The target is the host cell attachment-required protein from unclassified Gammaproteobacteria.

Target sequence: MSIWVLVADASRVRLFKALKRNGPLEELRDWTHPESRLHESDLVTDGGGSNSGPGGRHGVAADPVHKPAEAERFAHELVQDLEKARSEGAFSRIYLVASPKVLGLLRKQASTELFDRVSGEIAKDLTTHSAEEIRKQLPPHL

Starting minibinder sequence: MTEKQRSVAERFRDARWFVSRGDIEEARGTVDRIEYMARQLPDDEFIRRVARDSREYFDREFARLQ

The two are predicted to dock like this:
């Protein structure tokens, strides 16, 4: 039995394995979903500008304008990777850790077979957290 | 106890753990998951009971926090 923990935001994925149901996480992979995805070829700005002024100015890149389509494409690709790993028997159960929006996209894309392997979801973006910090957000016995 | 029955019971334990931490959305999601599993196994009386109990538990805890 192999238990996976996927931690993602809109552009980064960190994948962990739990060696024991009550043990620590071991990081298997860490990768970024870059703008090189096909949808990102539709970026219409020179980048770097802030979004409109009505309250969103915290140095946010121009990405928000195209974020919905990009995030959906990212979720689709991520789900395809998870489906392949499932079919190869890489994990028996998986926990998903991501913002509510990203979790929603993953749920929408996942097959019944993949969804049946999901043991829990953590609606928090923990991509910048240590493996130990992430572990504490999961049930003590996985 | 079957693997599915054990899994569902463990999810209910998880839901209580999430409530104890104030992780209400995680608890809600866990109970939603239990109910989903019960719909996939409608003939399993144990799983149906856990689904009912977990929803009642969550609804009660959520109401108390309002």
């Amino acid at each position: 039995m192999s238990i996976w923990v996927l931690v993602a935001d809109a552009s980064r994925v960190r994948l962990f394995k739990a060696l024991k149901r009550n043990g620590p996480l071991e990081e298997l992979r860490d990768w970024t979903h870059p703008e090189s995805r096909l949808h990102e070829s539709d970026l219409v700005t020179d980048g770097g500008g802030s979004n409109s002024g009505p309250g969103g100015r915290h140095g946010v890149a121009a990405d928000p304008v195209h974020k919905p389509a990009e995030a959906e494409r990212f979720a689709h690709e991520l789900v395809q990777d998870l489906e392949k790993a499932r079919s190869e028997g890489a994990f028996s159960r998986i926990y998903l850790v991501a913002s509510p929006k990203v979790l929603g996209l993953l749920r929408k894309q996942a097959s019944t077979e993949l969804f049946d392997r999901v043991s829990g979801e953590i609606a928090k973006d923990l991509t910048t957290h240590s493996a130990e910090e992430i572990r504490k957000q999961l049930p003590p016995h996985l | 106890m079957t693997e599915k029955q054990r899994s569902v019971a463990e999810r209910f334990r998880d839901a209580r753990w999430f409530v104890s931490r104030g992780d209400i959305e995680e608890a809600r999601g866990t109970v939603d998951r239990i109910e989903y599993m019960a719909r996939q196994l409608p003939d399993d009386e144990f799983i149906r009971r856990v689904a009912r109990d977990s929803r009642e538990y969550f609804d009660r805890e959520f109401a108390r926090l309002q």

Every structure and outcome here is a computed prediction, with nothing measured experimentally.

## Round 1

The binder mutations p.Glu10Gln, p.Asp14Asn and p.Thr30Leu are together predicted to improve binding. On the first helix, Gln10 trades a salt bridge with target Arg21 for hydrogen bonds to that residue and the target's His141 backbone. Asn14 stays against target Pro139 and adds hydrogen bonds to Tyr95 and the Ser119 backbone, plausibly because an amide can donate as well as accept them. Leu30, on the second helix, only grazes the target. All three enter the parent sequence, their separate contributions unresolved.

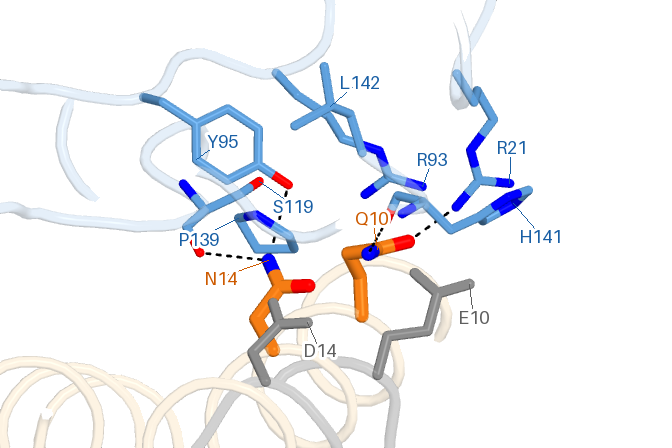
Binder p.Glu10Gln and p.Asp14Asn near target Arg21, Tyr95, Ser119 and His141, with old side chains gray, new ones orange and target residues blue. Each close-up shows one of several predicted models, with close polar atoms joined by dashes; the description keeps to bonds found in a majority of the models.

## Round 2

With p.Lys4Gly, p.Phe18Ile and p.Leu30Asp, the design ranks far worse than the parent sequence. Gly4 gives up a salt bridge to target Asp116, and the smaller Ile18 reaches target Ile122 but no longer Pro139. Asp30 hydrogen-bonds to the backbone of target Glu121 but brings like charges together. The binder shifts, and any of these changes could be responsible.

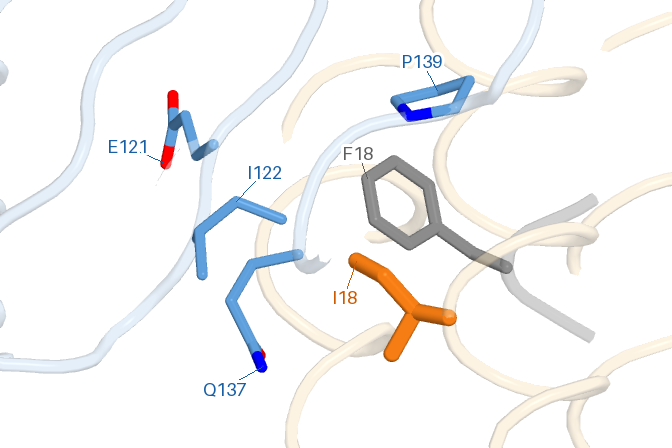
Binder p.Phe18Ile beside target Ile122 and Pro139.

## Round 3

Combining p.Asn14Trp, p.Arg21Gln and p.Tyr36Gln is expected to reduce affinity sharply. The variant cannot be placed reliably, so its contacts are unknown. In the parent sequence, binder Arg21 bonds to target Gln137 and Tyr36 rests on target Thr112. Tryptophan may be too bulky for the polar site that Asn14 fills.

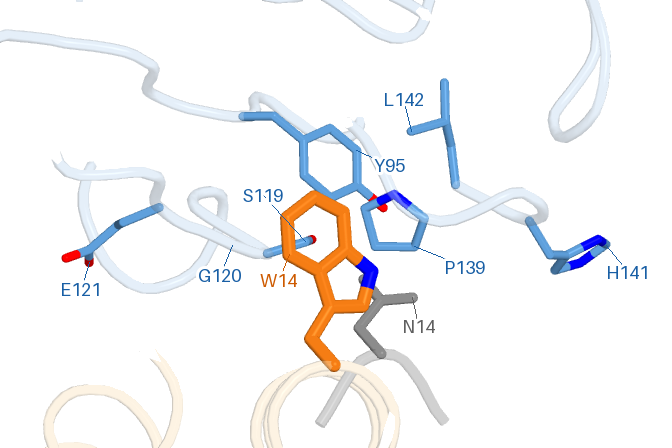
Binder p.Asn14Trp with target Tyr95, Ser119 and Pro139.

## Round 4

The set p.Glu26Val, p.Arg33Pro and p.Met37Gln ranks much worse, and its binding orientation is uncertain. The original residues, all on the second helix, touch target Ile122, Phe115 and Asp116, respectively. Proline lacks the backbone NH that a helix needs, making Pro33 a reasonable suspect.

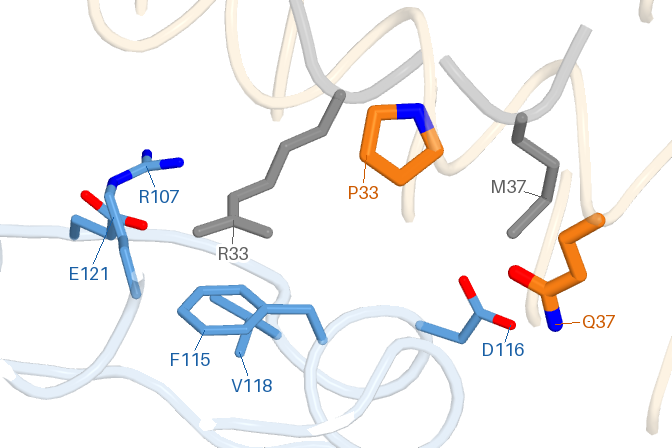
Binder p.Arg33Pro and p.Met37Gln near target Phe115, Asp116 and Glu121.

## Round 5

Introducing p.Arg6Gln, p.Gln10Glu and p.Arg21Met is predicted to impair binding. Gln6 just brushes target Arg93. Glu10 forms salt bridges with target Arg21 and Arg93 but drops the His141 backbone bond, which binder Arg13 picks up. Met21 loses the bond to target Gln137. The added charge pairs apparently do not offset the other changes.

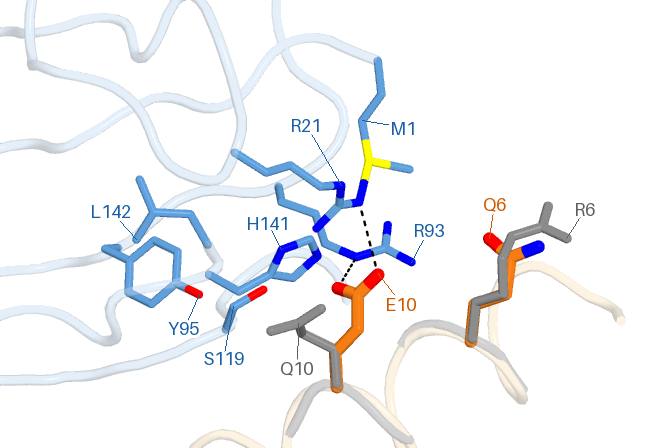
Binder p.Gln10Glu and p.Arg6Gln near target Arg21, Arg93 and His141.

## Round 6

The pair p.Ser7Met and p.Trp17Phe ranks far below the parent sequence. Met7 lies against target Arg117 but cannot make serine's hydrogen bond to the target's Asp116 backbone. Phe17 keeps tryptophan's packing along target Leu138, Pro139 and Pro140, leaving Gln137 to binder Arg21. This round alone cannot assign the loss.

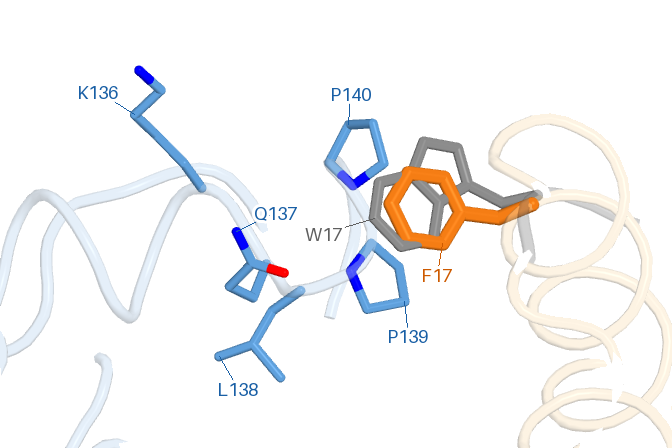
Binder p.Trp17Phe along target Lys136 to Pro140.

## Round 7

Pairing p.Trp17Phe with p.Gln40Arg is expected to enhance affinity. Phe17 behaves as in round 6. Gln40 had no lasting contact, whereas Arg40 reaches from the second helix to form a salt bridge with target Asp116, a plausible source of the gain. Both mutations join the parent sequence. Since Phe17 is acceptable here, Met7 becomes the likelier cause of the previous drop.

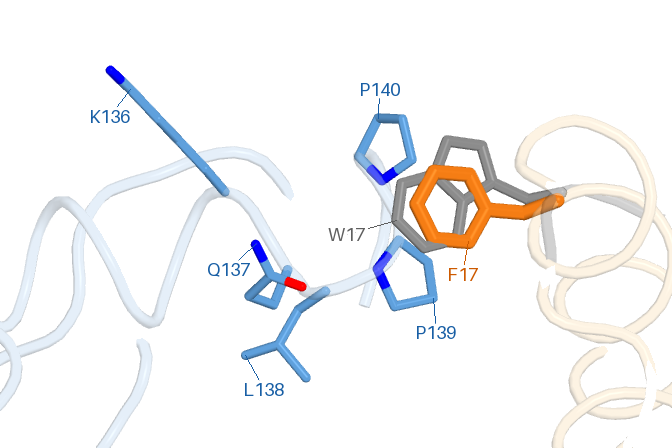
Binder p.Trp17Phe beside target Gln137, Leu138, Pro139 and Pro140.

## Round 8

Together, p.Phe18Lys and p.Arg33Tyr are predicted to impair binding severely, leaving no dependable model of the complex. Lysine puts a charge where Phe18 lay against nonpolar target Ile122 and Pro139, which is probably costly. Tyr33 also removes a salt bridge to target Glu121 and may crowd Phe115.

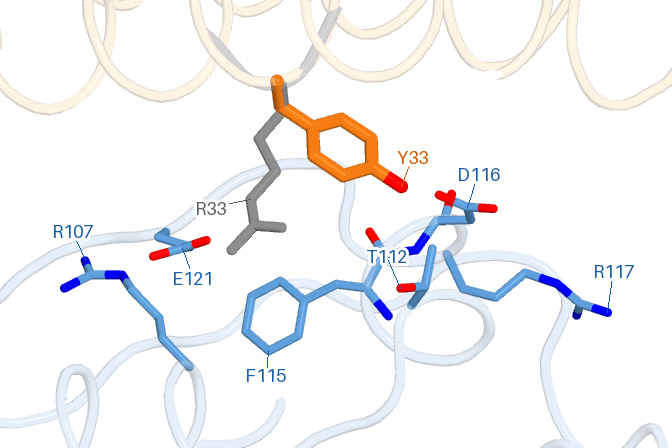
Binder p.Arg33Tyr, laid onto the parent sequence's pose, near target Arg107, Phe115 and Glu121.

## Round 9

The variant with p.Asp23Met and p.Arg33Ala ranks better. In the loop between the helices, Met23 packs against target Ile122, where aspartate had no stable contact. Ala33 still touches target Phe115, shedding both the Glu121 salt bridge and a like-charge approach to target Arg107. Binder Tyr36 now meets Phe115 too. Better nonpolar packing and less repulsion may both contribute, and both mutations are carried forward.

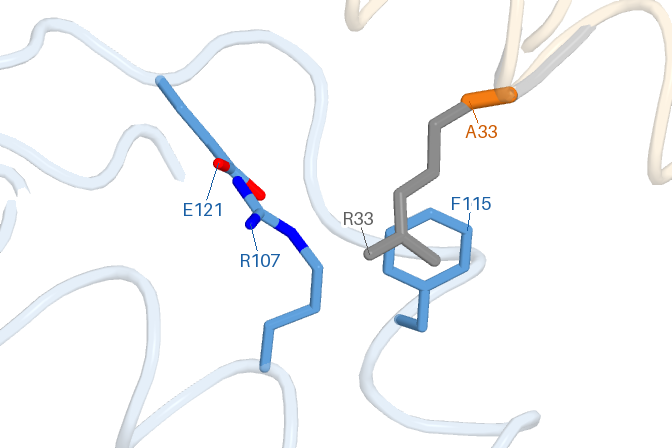
Binder p.Arg33Ala with target Arg107, Phe115 and Glu121.

## Round 10

A large predicted loss of affinity follows p.Gln10Phe and p.Arg21Glu, and the binder's placement becomes unreliable. Phenylalanine cannot make Gln10's hydrogen bonds to target Arg21 and His141. Binder Arg21 bonds to the target's Lys136 backbone in the current parent sequence, and glutamate cannot donate such a bond. Either loss could matter.

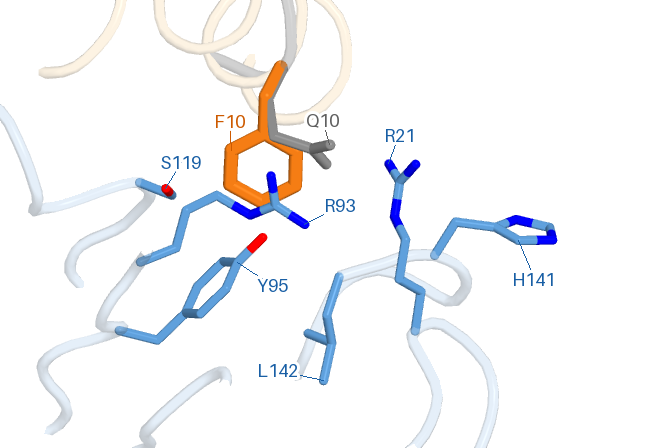
Binder p.Gln10Phe, laid onto the parent sequence's pose, near target Arg21, Arg93 and His141.

## Round 11

With p.Glu26Arg and p.Leu30Gln, the ranking is much worse. Arg26 still lies on target Ile122, but loses glutamate's bond to the Ala123 backbone and brings positive charge near Lys124, probably causing repulsion. Gln30 exchanges packing on target Gly120 for a bond to the Ser119 backbone. Binder Met23 and Arg21 also lose their contacts.

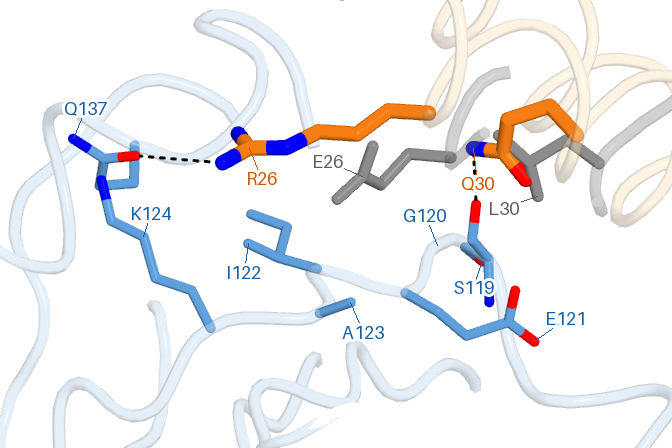
Binder p.Glu26Arg and p.Leu30Gln along target Ser119 to Lys124.

## Round 12

The mutations p.Met23Phe and p.Arg40Lys are expected to reduce affinity. Phe23 keeps contact with target Ile122 and adds Lys124. Lys40 preserves the salt bridge to target Asp116 but not arginine's packing against Thr112. Binder Ser7, Leu30 and Tyr36 lose contacts too, suggesting that the pair seats the helices less well despite conserving charge.

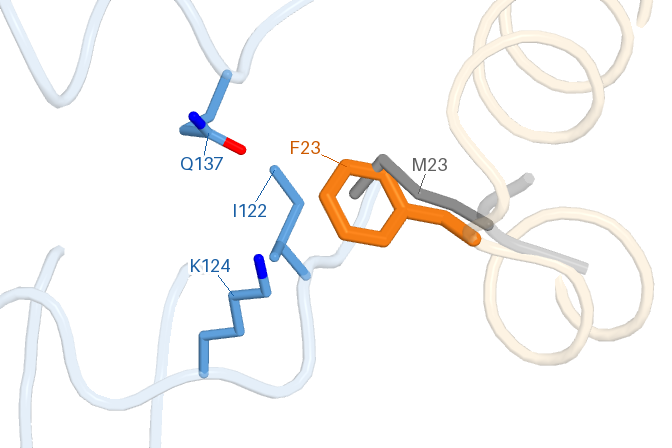
Binder p.Met23Phe near target Ile122, Lys124 and Gln137.

## Round 13

Adding p.Phe18Tyr, p.Glu26Ala and p.Leu30Pro gives a design that ranks far worse and has no trustworthy docked position. Tyr18 introduces a hydroxyl where phenylalanine met target Ile122 and Pro139, and Ala26 cannot bond to the target's Ala123 backbone. Pro30, replacing the leucine over target Gly120, may distort the second helix.

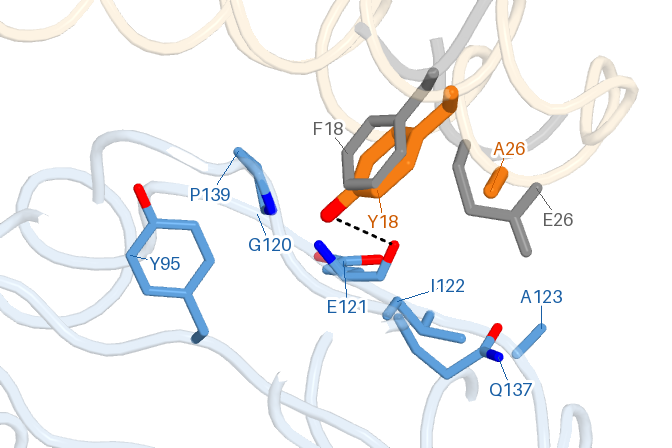
Binder p.Phe18Tyr and p.Glu26Ala near target Ile122, Ala123 and Pro139.

## Round 14

The combination of p.Glu26Asn and p.Ala33Gly is predicted to impair binding greatly. Asn26 bonds to the target's Glu121 backbone instead of contacting Ile122 and Ala123. Gly33 has no methyl group to offer target Phe115, and binder Leu30 and Tyr36 lose their packing on Gly120 and Phe115. Glycine's flexibility may loosen this helix.

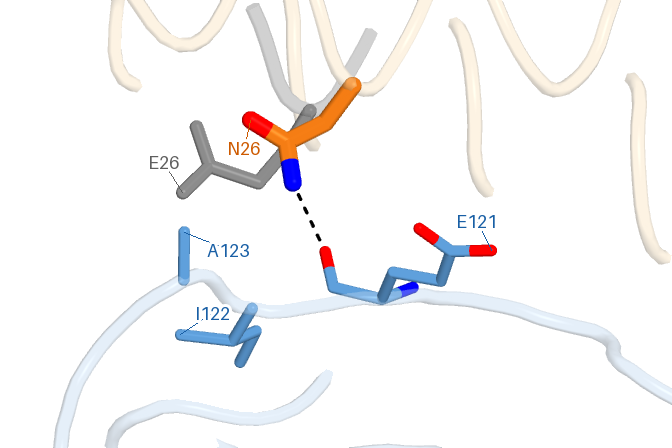
Binder p.Glu26Asn beside target Glu121, Ile122 and Ala123.

## Round 15

Expected affinity falls steeply with p.Phe17Gly, p.Phe18Leu and p.Leu30Tyr, and the modelled arrangement is too uncertain to read. The variant removes both rings that flank target Pro139, probably dismantling the main nonpolar contact. Tyr30 may also be too large for the space over target Gly120.

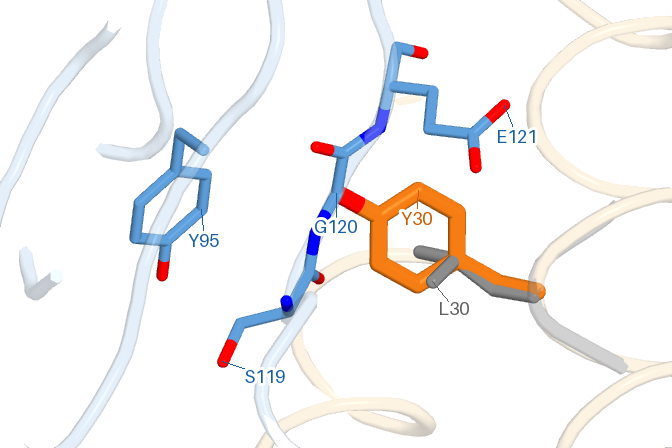
Binder p.Leu30Tyr, laid onto the parent sequence's pose, near target Ser119, Gly120 and Glu121.

## Round 16

The set p.Arg13Met, p.Glu26Ala and p.Leu30Val ranks about level with the parent sequence, which is retained. Met13 makes no lasting contact but removes a positive charge near target Arg21. Ala26 gives up target Ile122 and Ala123, and Val30 only skims Ser119 and Gly120, while binder Phe18 gains Gly120. Gains and losses may cancel. Still, Glu26 appears dispensable here, which points toward Tyr18 or Pro30 in round 13.

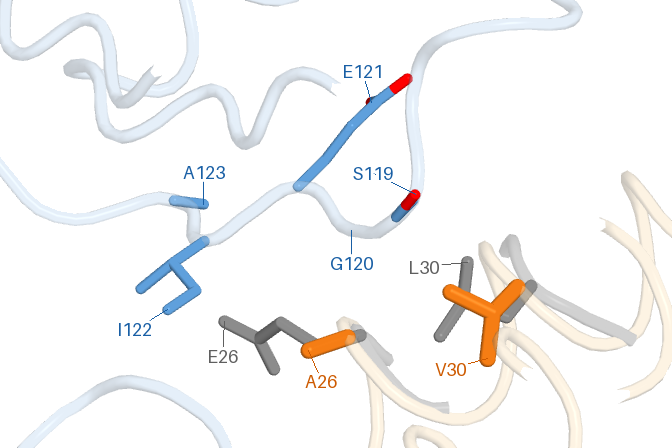
Binder p.Glu26Ala and p.Leu30Val along target Ser119 to Ala123.

## Round 17

With p.Leu30Met and p.Arg40Met, the design ranks worse. Met30 keeps leucine's contact with target Gly120 and adds Ser119. Met40 loses both the Asp116 salt bridge and the Thr112 packing, and nearby binder Tyr36 and Met37 lose contacts. Removing Arg40 is the likelier cause, consistent with rounds 7 and 12.

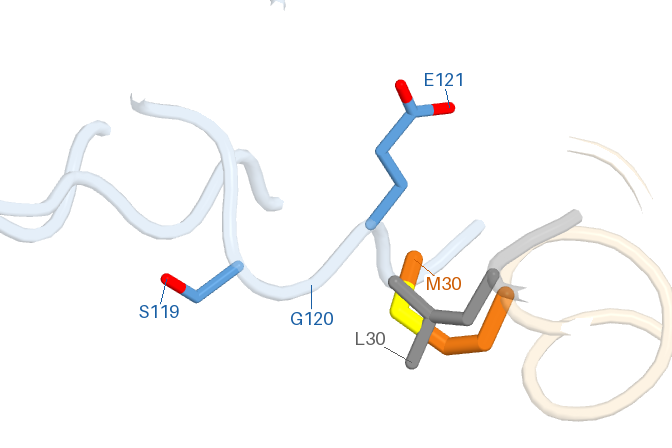
Binder p.Leu30Met beside target Ser119, Gly120 and Glu121.

## What the predictions favor

The best design comes from round 9 and ranks far better than the start, with a confidently modelled interface. It carries p.Glu10Gln, p.Asp14Asn, p.Trp17Phe, p.Asp23Met, p.Thr30Leu, p.Arg33Ala and p.Gln40Arg.

Final sequence: MTEKQRSVAQRFRNARFFVSRGMIEEARGLVDAIEYMARRLPDDEFIRRVARDSREYFDREFARLQ

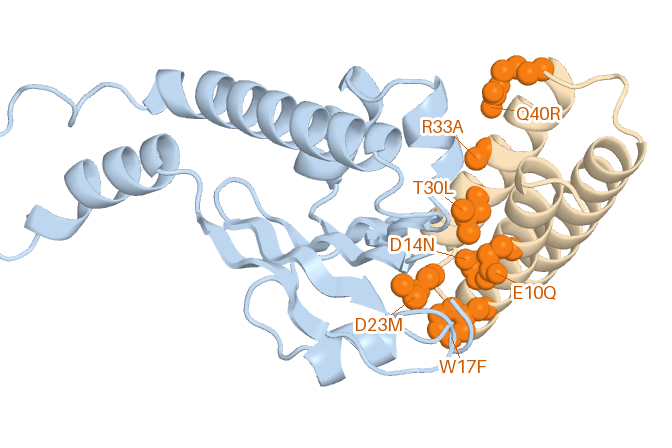
The final complex, with the target pale blue, the binder pale orange and side chains that differ from the start as orange spheres.

Because mutations come in groups, preferences at single positions are inferences. The predictions favor aromatic rings at binder positions 17 and 18, covering target Gln137 to Pro140 and Ile122, with plain phenylalanine at 18 and methionine at 23 alongside. They also favor hydrogen-bond donors: Ser7 for the target's Asp116 backbone, Gln10 for its Arg21 and His141, Asn14 for its Tyr95 and Ser119, and binder Arg21 for the Lys136 backbone.

On the second helix, the preferred residues are a moderate aliphatic side chain at 30 over target Gly120, alanine at 33 with Tyr36 against target Phe115, and arginine at 40. Arg40 and binder Lys4 both pair with target Asp116. Position 26 accepts glutamate or, in one combination, alanine.

The predictions argue against proline or glycine at helical contact positions, bulky replacements at 7, 10 and 14, and charge at 18. Like charges are also best avoided, particularly arginine at 26 near target Lys124 and aspartate at 30 near target Glu121.